# Fitting a minibinder to the helices of Prp

How do you grip a surface where so many side chains are tiny? On the ribosomal processing cysteine protease Prp from Eubacteriales, this helical site mixes alanines and a glycine with larger nonpolar residues, tyrosines and scattered charges. A binder has to cover the greasy parts while leaving the polar groups with partners or access to water.

None of the binders here has been made or tested, so all structures and binding effects are predictions.

Target sequence: MSIWLEDEIIVGFEIKGHAGYADKGYDIICSAVSAISYTAVGYFENKYNPEGKMDKISYIESDGYMKFTRPISTNSKEIIKDNAVLEAMVLGFKQVEYSYGSKFVRVKEEEV

Starting 63-residue minibinder: MTKEELLKLAKEKLKEAKKSSPGGIVEVYMDVTELISETDDEEVIAELLNEAKKFVEEAKKNN

A model of the two together, with the target as the first chain:
């Protein structure tokens, strides 16, 4: 999975997996990564797209794949909370990686 | 809820993640996200993230 950064600020992420391929432990670990990502995405969707309009959706998803582009905010206090939610998300991903091994989850941070 | 109560709750939740299944980790970070969303205090947010970073570093060292 890839975390996209601009000047050390998280601006988006991409989860690449595979659909339908797993040994026994993989499904649970993939589910944990997905649930952590949905927690962050849900925060942004509830905040910036409360009406659920399709042309304002911050993410694209398909089987084994998600891409999120951070909504833009002009409120400095909300930006701090938005940054913190994404940092917590990345820490959650890293905790899963360290607990279960990089062969199941690998977090890559990329400057864009 | 006071800043001290939020931080105490967050520390307790993060400790649970150390003993956890993948579902336990999810629950902790869902709770941390909710706590962040409920406060406007930058110091509380920074402390929450700092505590989470400590637990991730412990997971890294132990695995």
């Amino acid at each position: 999975m890839s975390i996209w950064l601009e000047d050390e600020i998280i601006v988006g992420f991409e989860i690449k997996g595979h659909a339908g391929y797993a040994d026994k432990g993989y499904d649970i670990i993939c589910s944990a990564v997905s649930a952590i990502s949905y927690t962050a995405v849900g925060y942004f969707e509830n905040k910036y797209n409360p009406e659920g309009k399709m042309d304002k959706i911050s993410y694209i998803e398909s089987d084994g794949y998600m891409k999120f582009t951070r909504p833009i905010s002009t409120n400095s206090k909300e930006i701090i909370k938005d940054n913190a939610v994404l940092e917590a998300m990345v820490l959650g991903f890293k905790q899963v990686e360290y607990s279960y091994g990089s062969k199941f989850v690998r977090v890559k941070e990329e400057e864009v | 809820m006071t800043k001290e109560e939020l931080l105490k709750l967050a520390k307790e939740k993060l400790k649970e993640a150390k003993k956890s299944s993948p579902g336990g980790i999810v629950e902790v970070y869902m709770d941390v996200t909710e706590l962040i969303s409920e406060t406007d205090d930058e110091e509380v947010i920074a402390e929450l993230l700092n505590e989470a970073k400590k637990f991730v570093e412990e997971a890294k060292k132990n695995n």

The binder's second helix lays I25, V26, Y29, M30, T33 and I36 across the site, while its third helix follows the target from I80 to Y98. Each candidate applies its swaps to the running best, initially this starting design. Swaps always name binder residues.

## L49K + V56E

Q: What happens when two nonpolar residues in helix 3 become charged?

A: L49K + V56E is predicted to bind more weakly. Position 49 keeps target E87 but loses A84 and A88. Binder E56 trades packing against target L91 and Y98 for a salt bridge to K94, close to the like-charged E109. The ion pair probably cannot repay the lost nonpolar contact.

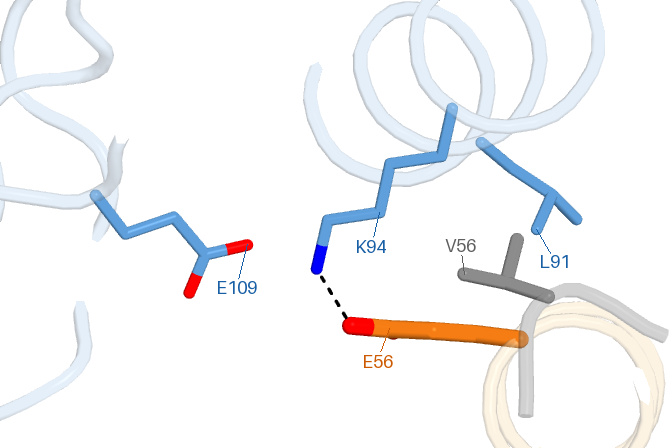
V56E, with the old binder laid onto the new pose: old side chain gray, new one orange, and target L91, K94 and E109 blue. Throughout, dashed lines are the polar contacts of just the one model drawn; a bond that most other predictions lack is treated as absent in the text.

## P22I + I36Y + N63S

Q: How do bulkier residues at both ends of helix 2 fare alongside a terminal serine?

A: Predicted affinity falls sharply with P22I + I36Y + N63S. Originally, binder P22 meets target I28 and Y100, binder I36 meets target K81, A84 and V85, and binder N63 meets target Y98. The candidate cannot be placed reliably, so crowding is only a guess.

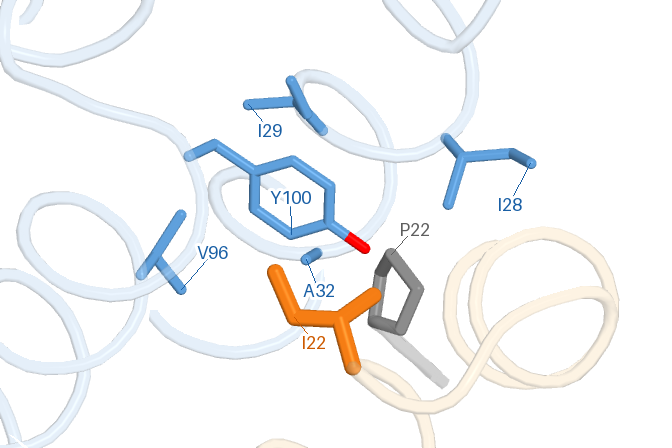
P22I beside target I28, A32, V96 and Y100.

## Y29A + K60F + N63P

Q: What if helix 2 loses a ring, helix 3 gains one and the chain ends in proline?

A: Y29A + K60F + N63P is disfavored by the calculation. Binder Y29 covers target A88, L91 and G92 and hydrogen-bonds to Q95, whereas alanine rests against target I36. Binder F60 keeps target Y98, but P63 lets go. Either loss could contribute.

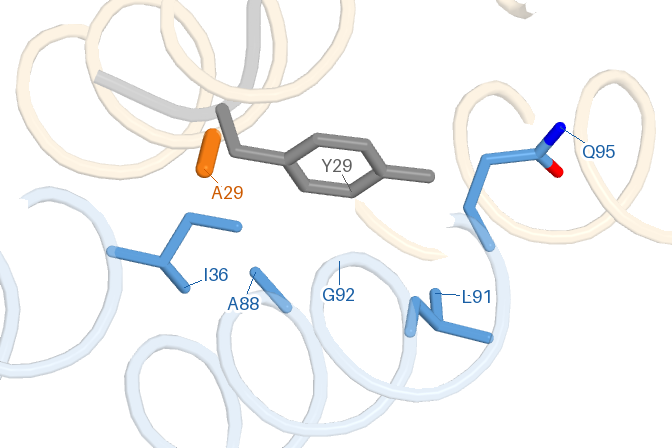
Y29A among target I36, A88, L91, G92 and Q95.

## P22Y + S37L + K60P

Q: How do larger residues in helix 2 combine with a proline in helix 3?

A: P22Y + S37L + K60P brings a large predicted loss. The original residues touch target I28, Y100, Y43, K81 and Y98, and no trustworthy pose shows what replaces those contacts. Tyrosine may be too bulky at 22, and proline, lacking a backbone NH, may disrupt helix 3.

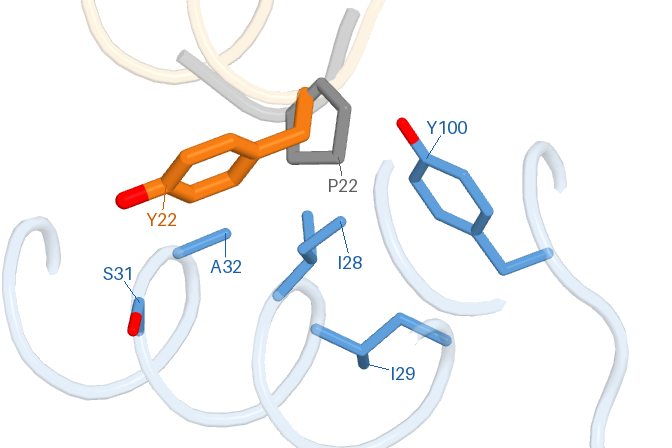
P22Y near target I28, S31, A32 and Y100.

## A17R + L49K

Q: What does extra positive charge do in the first loop and helix 3?

A: A17R + L49K leaves predicted affinity about level, so the start remains the running best. Binder A17 grazes target Q95, while arginine finds no lasting partner. Binder K49 loses target A88 but keeps A84 and forms a salt bridge with E87, plausibly an even trade. This hints that V56E is the costlier half of L49K + V56E.

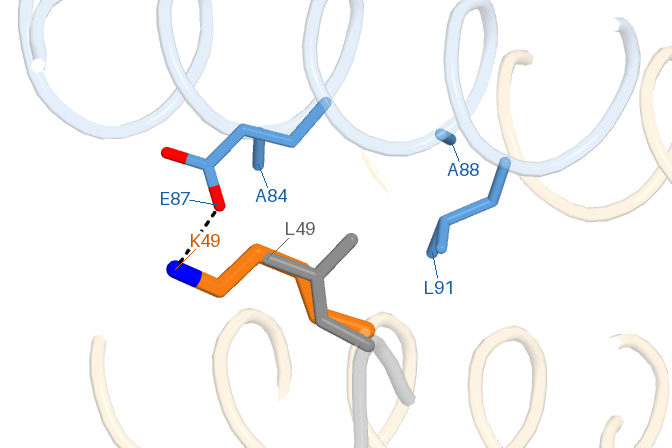
L49K facing target A84, E87, A88 and L91.

## A52L + A59V

Q: What if two alanines in helix 3 grow?

A: A52L + A59V is predicted to bind more tightly and becomes the running best. Both alanines scarcely reach the target. Now binder L52 sits against target A88 and L91, and binder V59 against target Q95 and Y98. The added carbon probably fills spare space, though the two contributions cannot be separated.

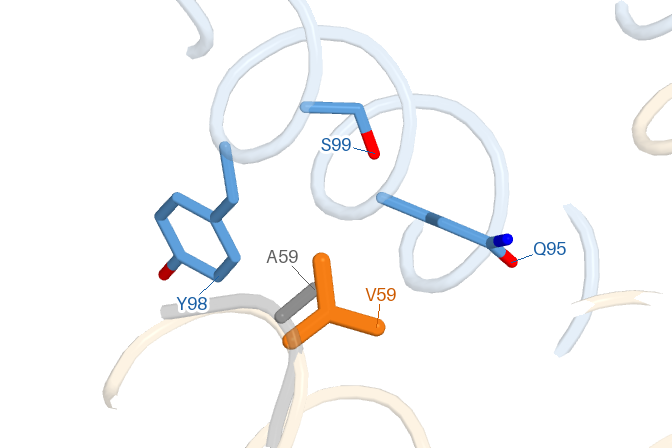
A59V beside target Q95, Y98 and S99.

## I36T + I45Q + K60D

Q: Suppose two isoleucines turn polar and a helix 3 lysine turns acidic?

A: The calculation strongly disfavors I36T + I45Q + K60D. In the running best, binder I36 covers target K81, A84 and V85, binder I45 skims the same region, and binder K60 leans on target Y98. No dependable new pose emerges, but burying polar groups there may be costly.

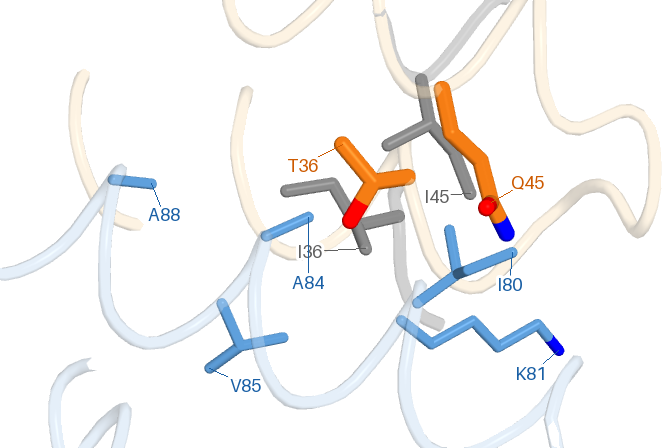
I36T and I45Q, laid onto the earlier design's pose, near target I80, K81, A84 and V85.

## D40Y + F55V

Q: What follows from adding a ring to the second loop and removing one from helix 3?

A: D40Y + F55V makes essentially no predicted difference and is not kept. Position 40 exchanges a salt bridge with target K81 for packing, and possible repulsion from target E78 for a hydrogen bond. Valine at 55 only brushes target Q95, where phenylalanine makes proper contact. These changes may cancel.

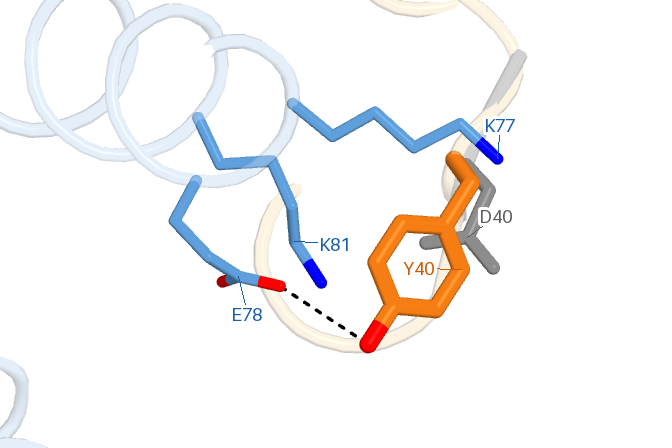
D40Y with target K77, E78 and K81.

## V56L + K60E

Q: How does helix 3 respond to a longer nonpolar residue and a reversed charge?

A: Predicted affinity falls with V56L + K60E. Binder V56 touches target L91, Q95 and Y98, but leucine keeps only Q95, suggesting that shape matters more than size. Binder E60 stays against target Y98 and adds a backbone hydrogen bond, while binder I36 loses target K81 and V85.

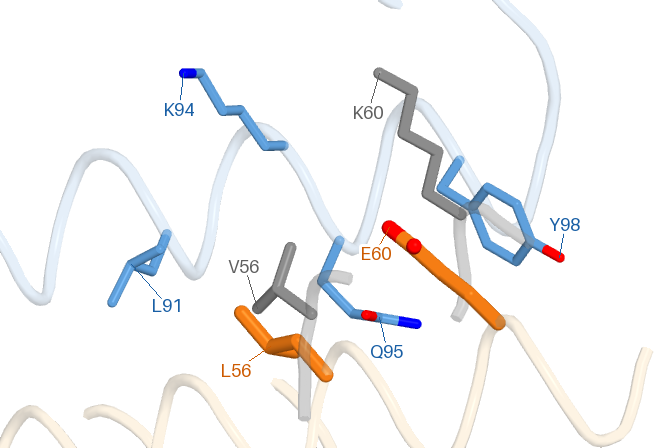
V56L and K60E alongside target L91, K94, Q95 and Y98.

## Y29T + S37Q

Q: What about threonine midway along helix 2 and glutamine near its end?

A: Y29T + S37Q gives a predicted gain and is carried forward. Threonine gives up tyrosine's packing and its hydrogen bond to target Q95, only skimming target I36, T39, A88, M89 and G92. Binder Q37 retains target Y43 but loses the backbone bond to K81. Binder K19 gains a backbone bond to target Q95, yet the contacts overall do not explain the improvement.

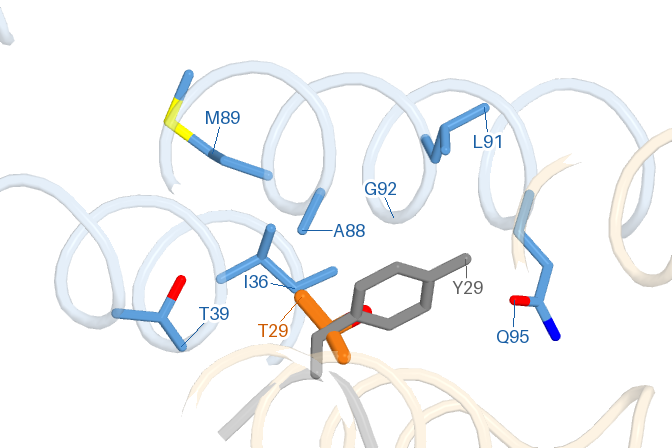
Y29T among target I36, T39, A88, M89, G92 and Q95.

## I36V + K60M

Q: What if position 36 sheds one carbon and position 60 its charge?

A: I36V + K60M is predicted to bind far more weakly. Valine still meets target A84, and methionine keeps target Y98 while adding a backbone hydrogen bond. Binder V56 loses target Y98, but other contacts appear, leaving the size of the drop unexplained.

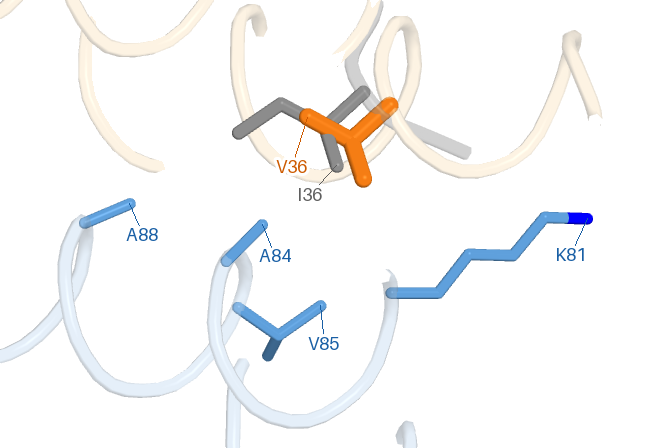
I36V opposite target K81, A84, V85 and A88.

## Q37W + I45F

Q: How do aromatic rings fare on either side of the second loop?

A: A steep predicted loss follows Q37W + I45F. Tryptophan keeps target Y43 and adds N46 and a backbone bond to K81. Phenylalanine extends its position's reach from target K81 to I80 and A84. Binder K19 loses its bond to target Q95, but nothing clearly accounts for the result. More contact need not mean a better fit.

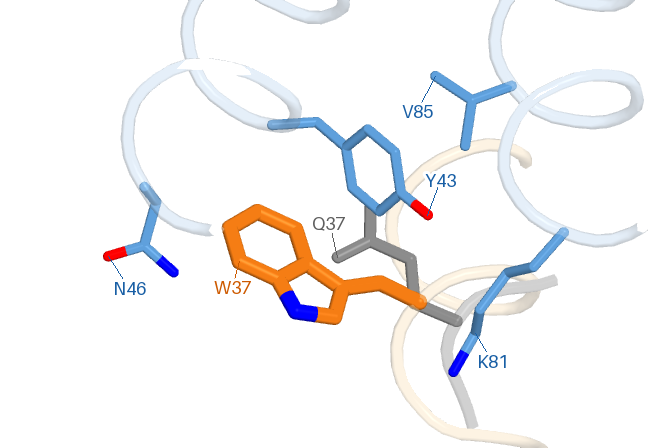
Q37W near target Y43, N46, K81 and V85.

## S20N + P22A + L49I

Q: What comes of altering the entry to helix 2 and moving a side-chain branch in helix 3?

A: Predicted affinity rises with S20N + P22A + L49I, the new running best. Position 20 trades a backbone bond to target Y100 for a hydrogen bond to S99. Binder A22 loses target I28 but makes its own backbone bond to Y100, perhaps using the NH that proline lacks. Isoleucine at 49 preserves the contacts with target A84, E87 and A88.

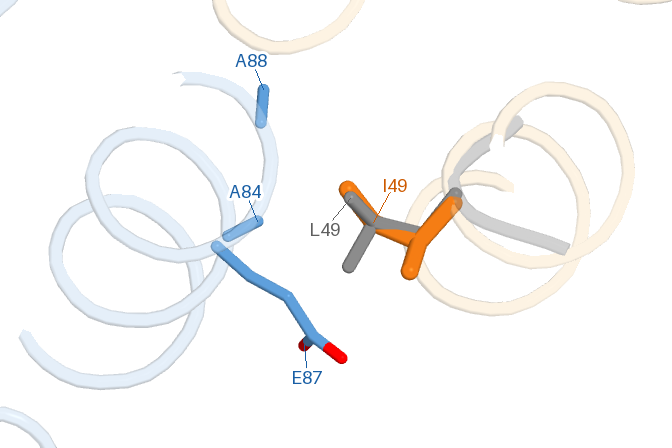
L49I against target A84, E87 and A88.

## S21D + V28L

Q: What do swaps at the interface's fringe, in the first loop and helix 2, do?

A: S21D + V28L is favored by the calculation and becomes the running best. Before and after, position 21 hardly reaches target Y100, and position 28 just grazes target Q95. Binder I36 regains target V85. The contacts explain little, though aspartate might stabilize helix 2 by capping its start.

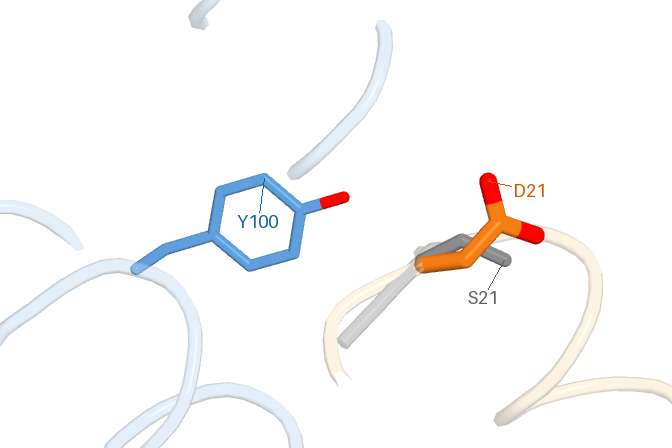
S21D near target Y100.

## T29N + E42P

Q: How does an amide in helix 2 pair with a proline early in helix 3?

A: T29N + E42P is a predicted loss. Asparagine keeps target I36 and adds a hydrogen bond to the backbone of target A88, while proline retains target I80. However, binder I25 loses target G92, and binder N20 switches from target S99 to Q95, so the binder may sit less snugly.

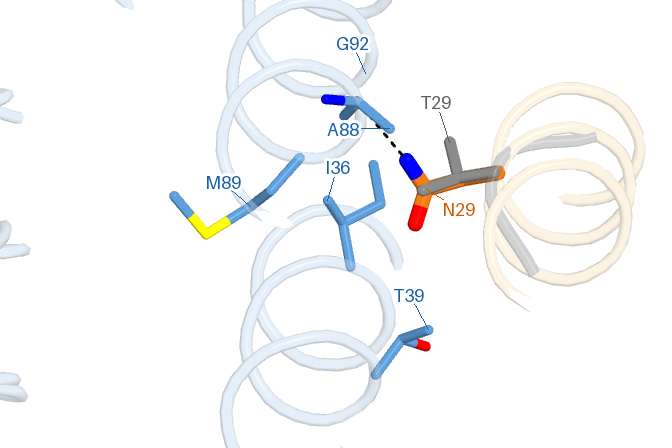
T29N among target I36, T39, A88, M89 and G92.

## L9E + N20Y

Q: What if helix 1 gains a charge and the first loop a ring?

A: With L9E + N20Y, predicted affinity falls a long way. Tyrosine forfeits asparagine's hydrogen bond and packing with target S99 and finds no stable substitute. Position 9 has no persistent target contact either way, so any harm from glutamate probably comes through the binder's fold.

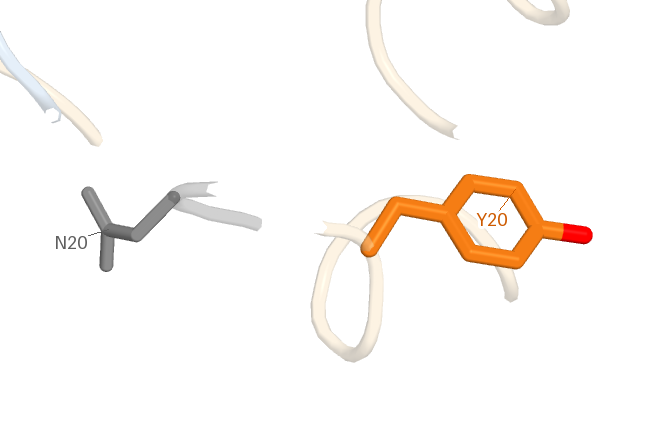
N20Y, with the old binder laid onto the new pose and no target residue close enough to draw.

## What this target wants

The overall best design carries S20N + S21D + P22A + V28L + Y29T + S37Q + L49I + A52L + A59V. It is predicted to bind far more tightly than the start, with a confidently modelled interface.

Final sequence: MTKEELLKLAKEKLKEAKKNDAGGIVELTMDVTELIQETDDEEVIAELINELKKFVEEVKKNN

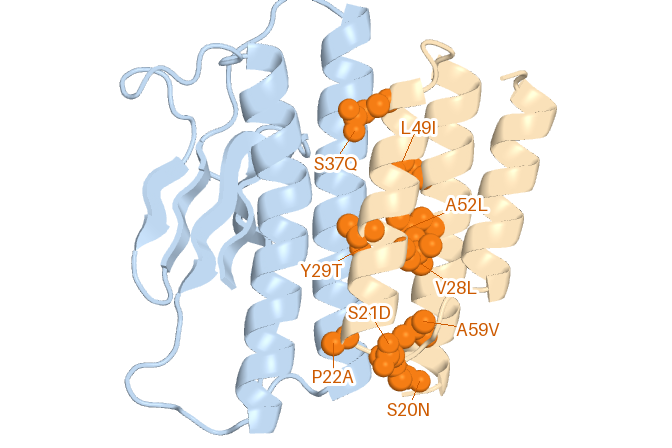
The final complex, with the target pale blue, the binder pale orange and side chains that differ from the start as orange spheres.

The predictions favor a face built mostly from medium-sized nonpolar side chains. On helix 2, binder I25, V26, M30 and I36 cover target G92, A32, T39 and A84 respectively, accompanied by threonines at 29 and 33. On helix 3, binder I49, L52 and V56 follow target A84, A88, L91 and Y98.

Around that face, the favored design places polar partners: binder N20 with target S99, a small A22 making a backbone bond with target Y100, and Q37 against target Y43. Binder D40 and K53 form salt bridges with target K81 and E87.

The calculations argue for keeping binder I36, V56 and K60, since every candidate replacing one loses ground. They also discourage bulk at 20 or 22, paired aromatics at 37 and 45, and a charge at 9. Because every swap comes with others, these preferences are inferences from combinations.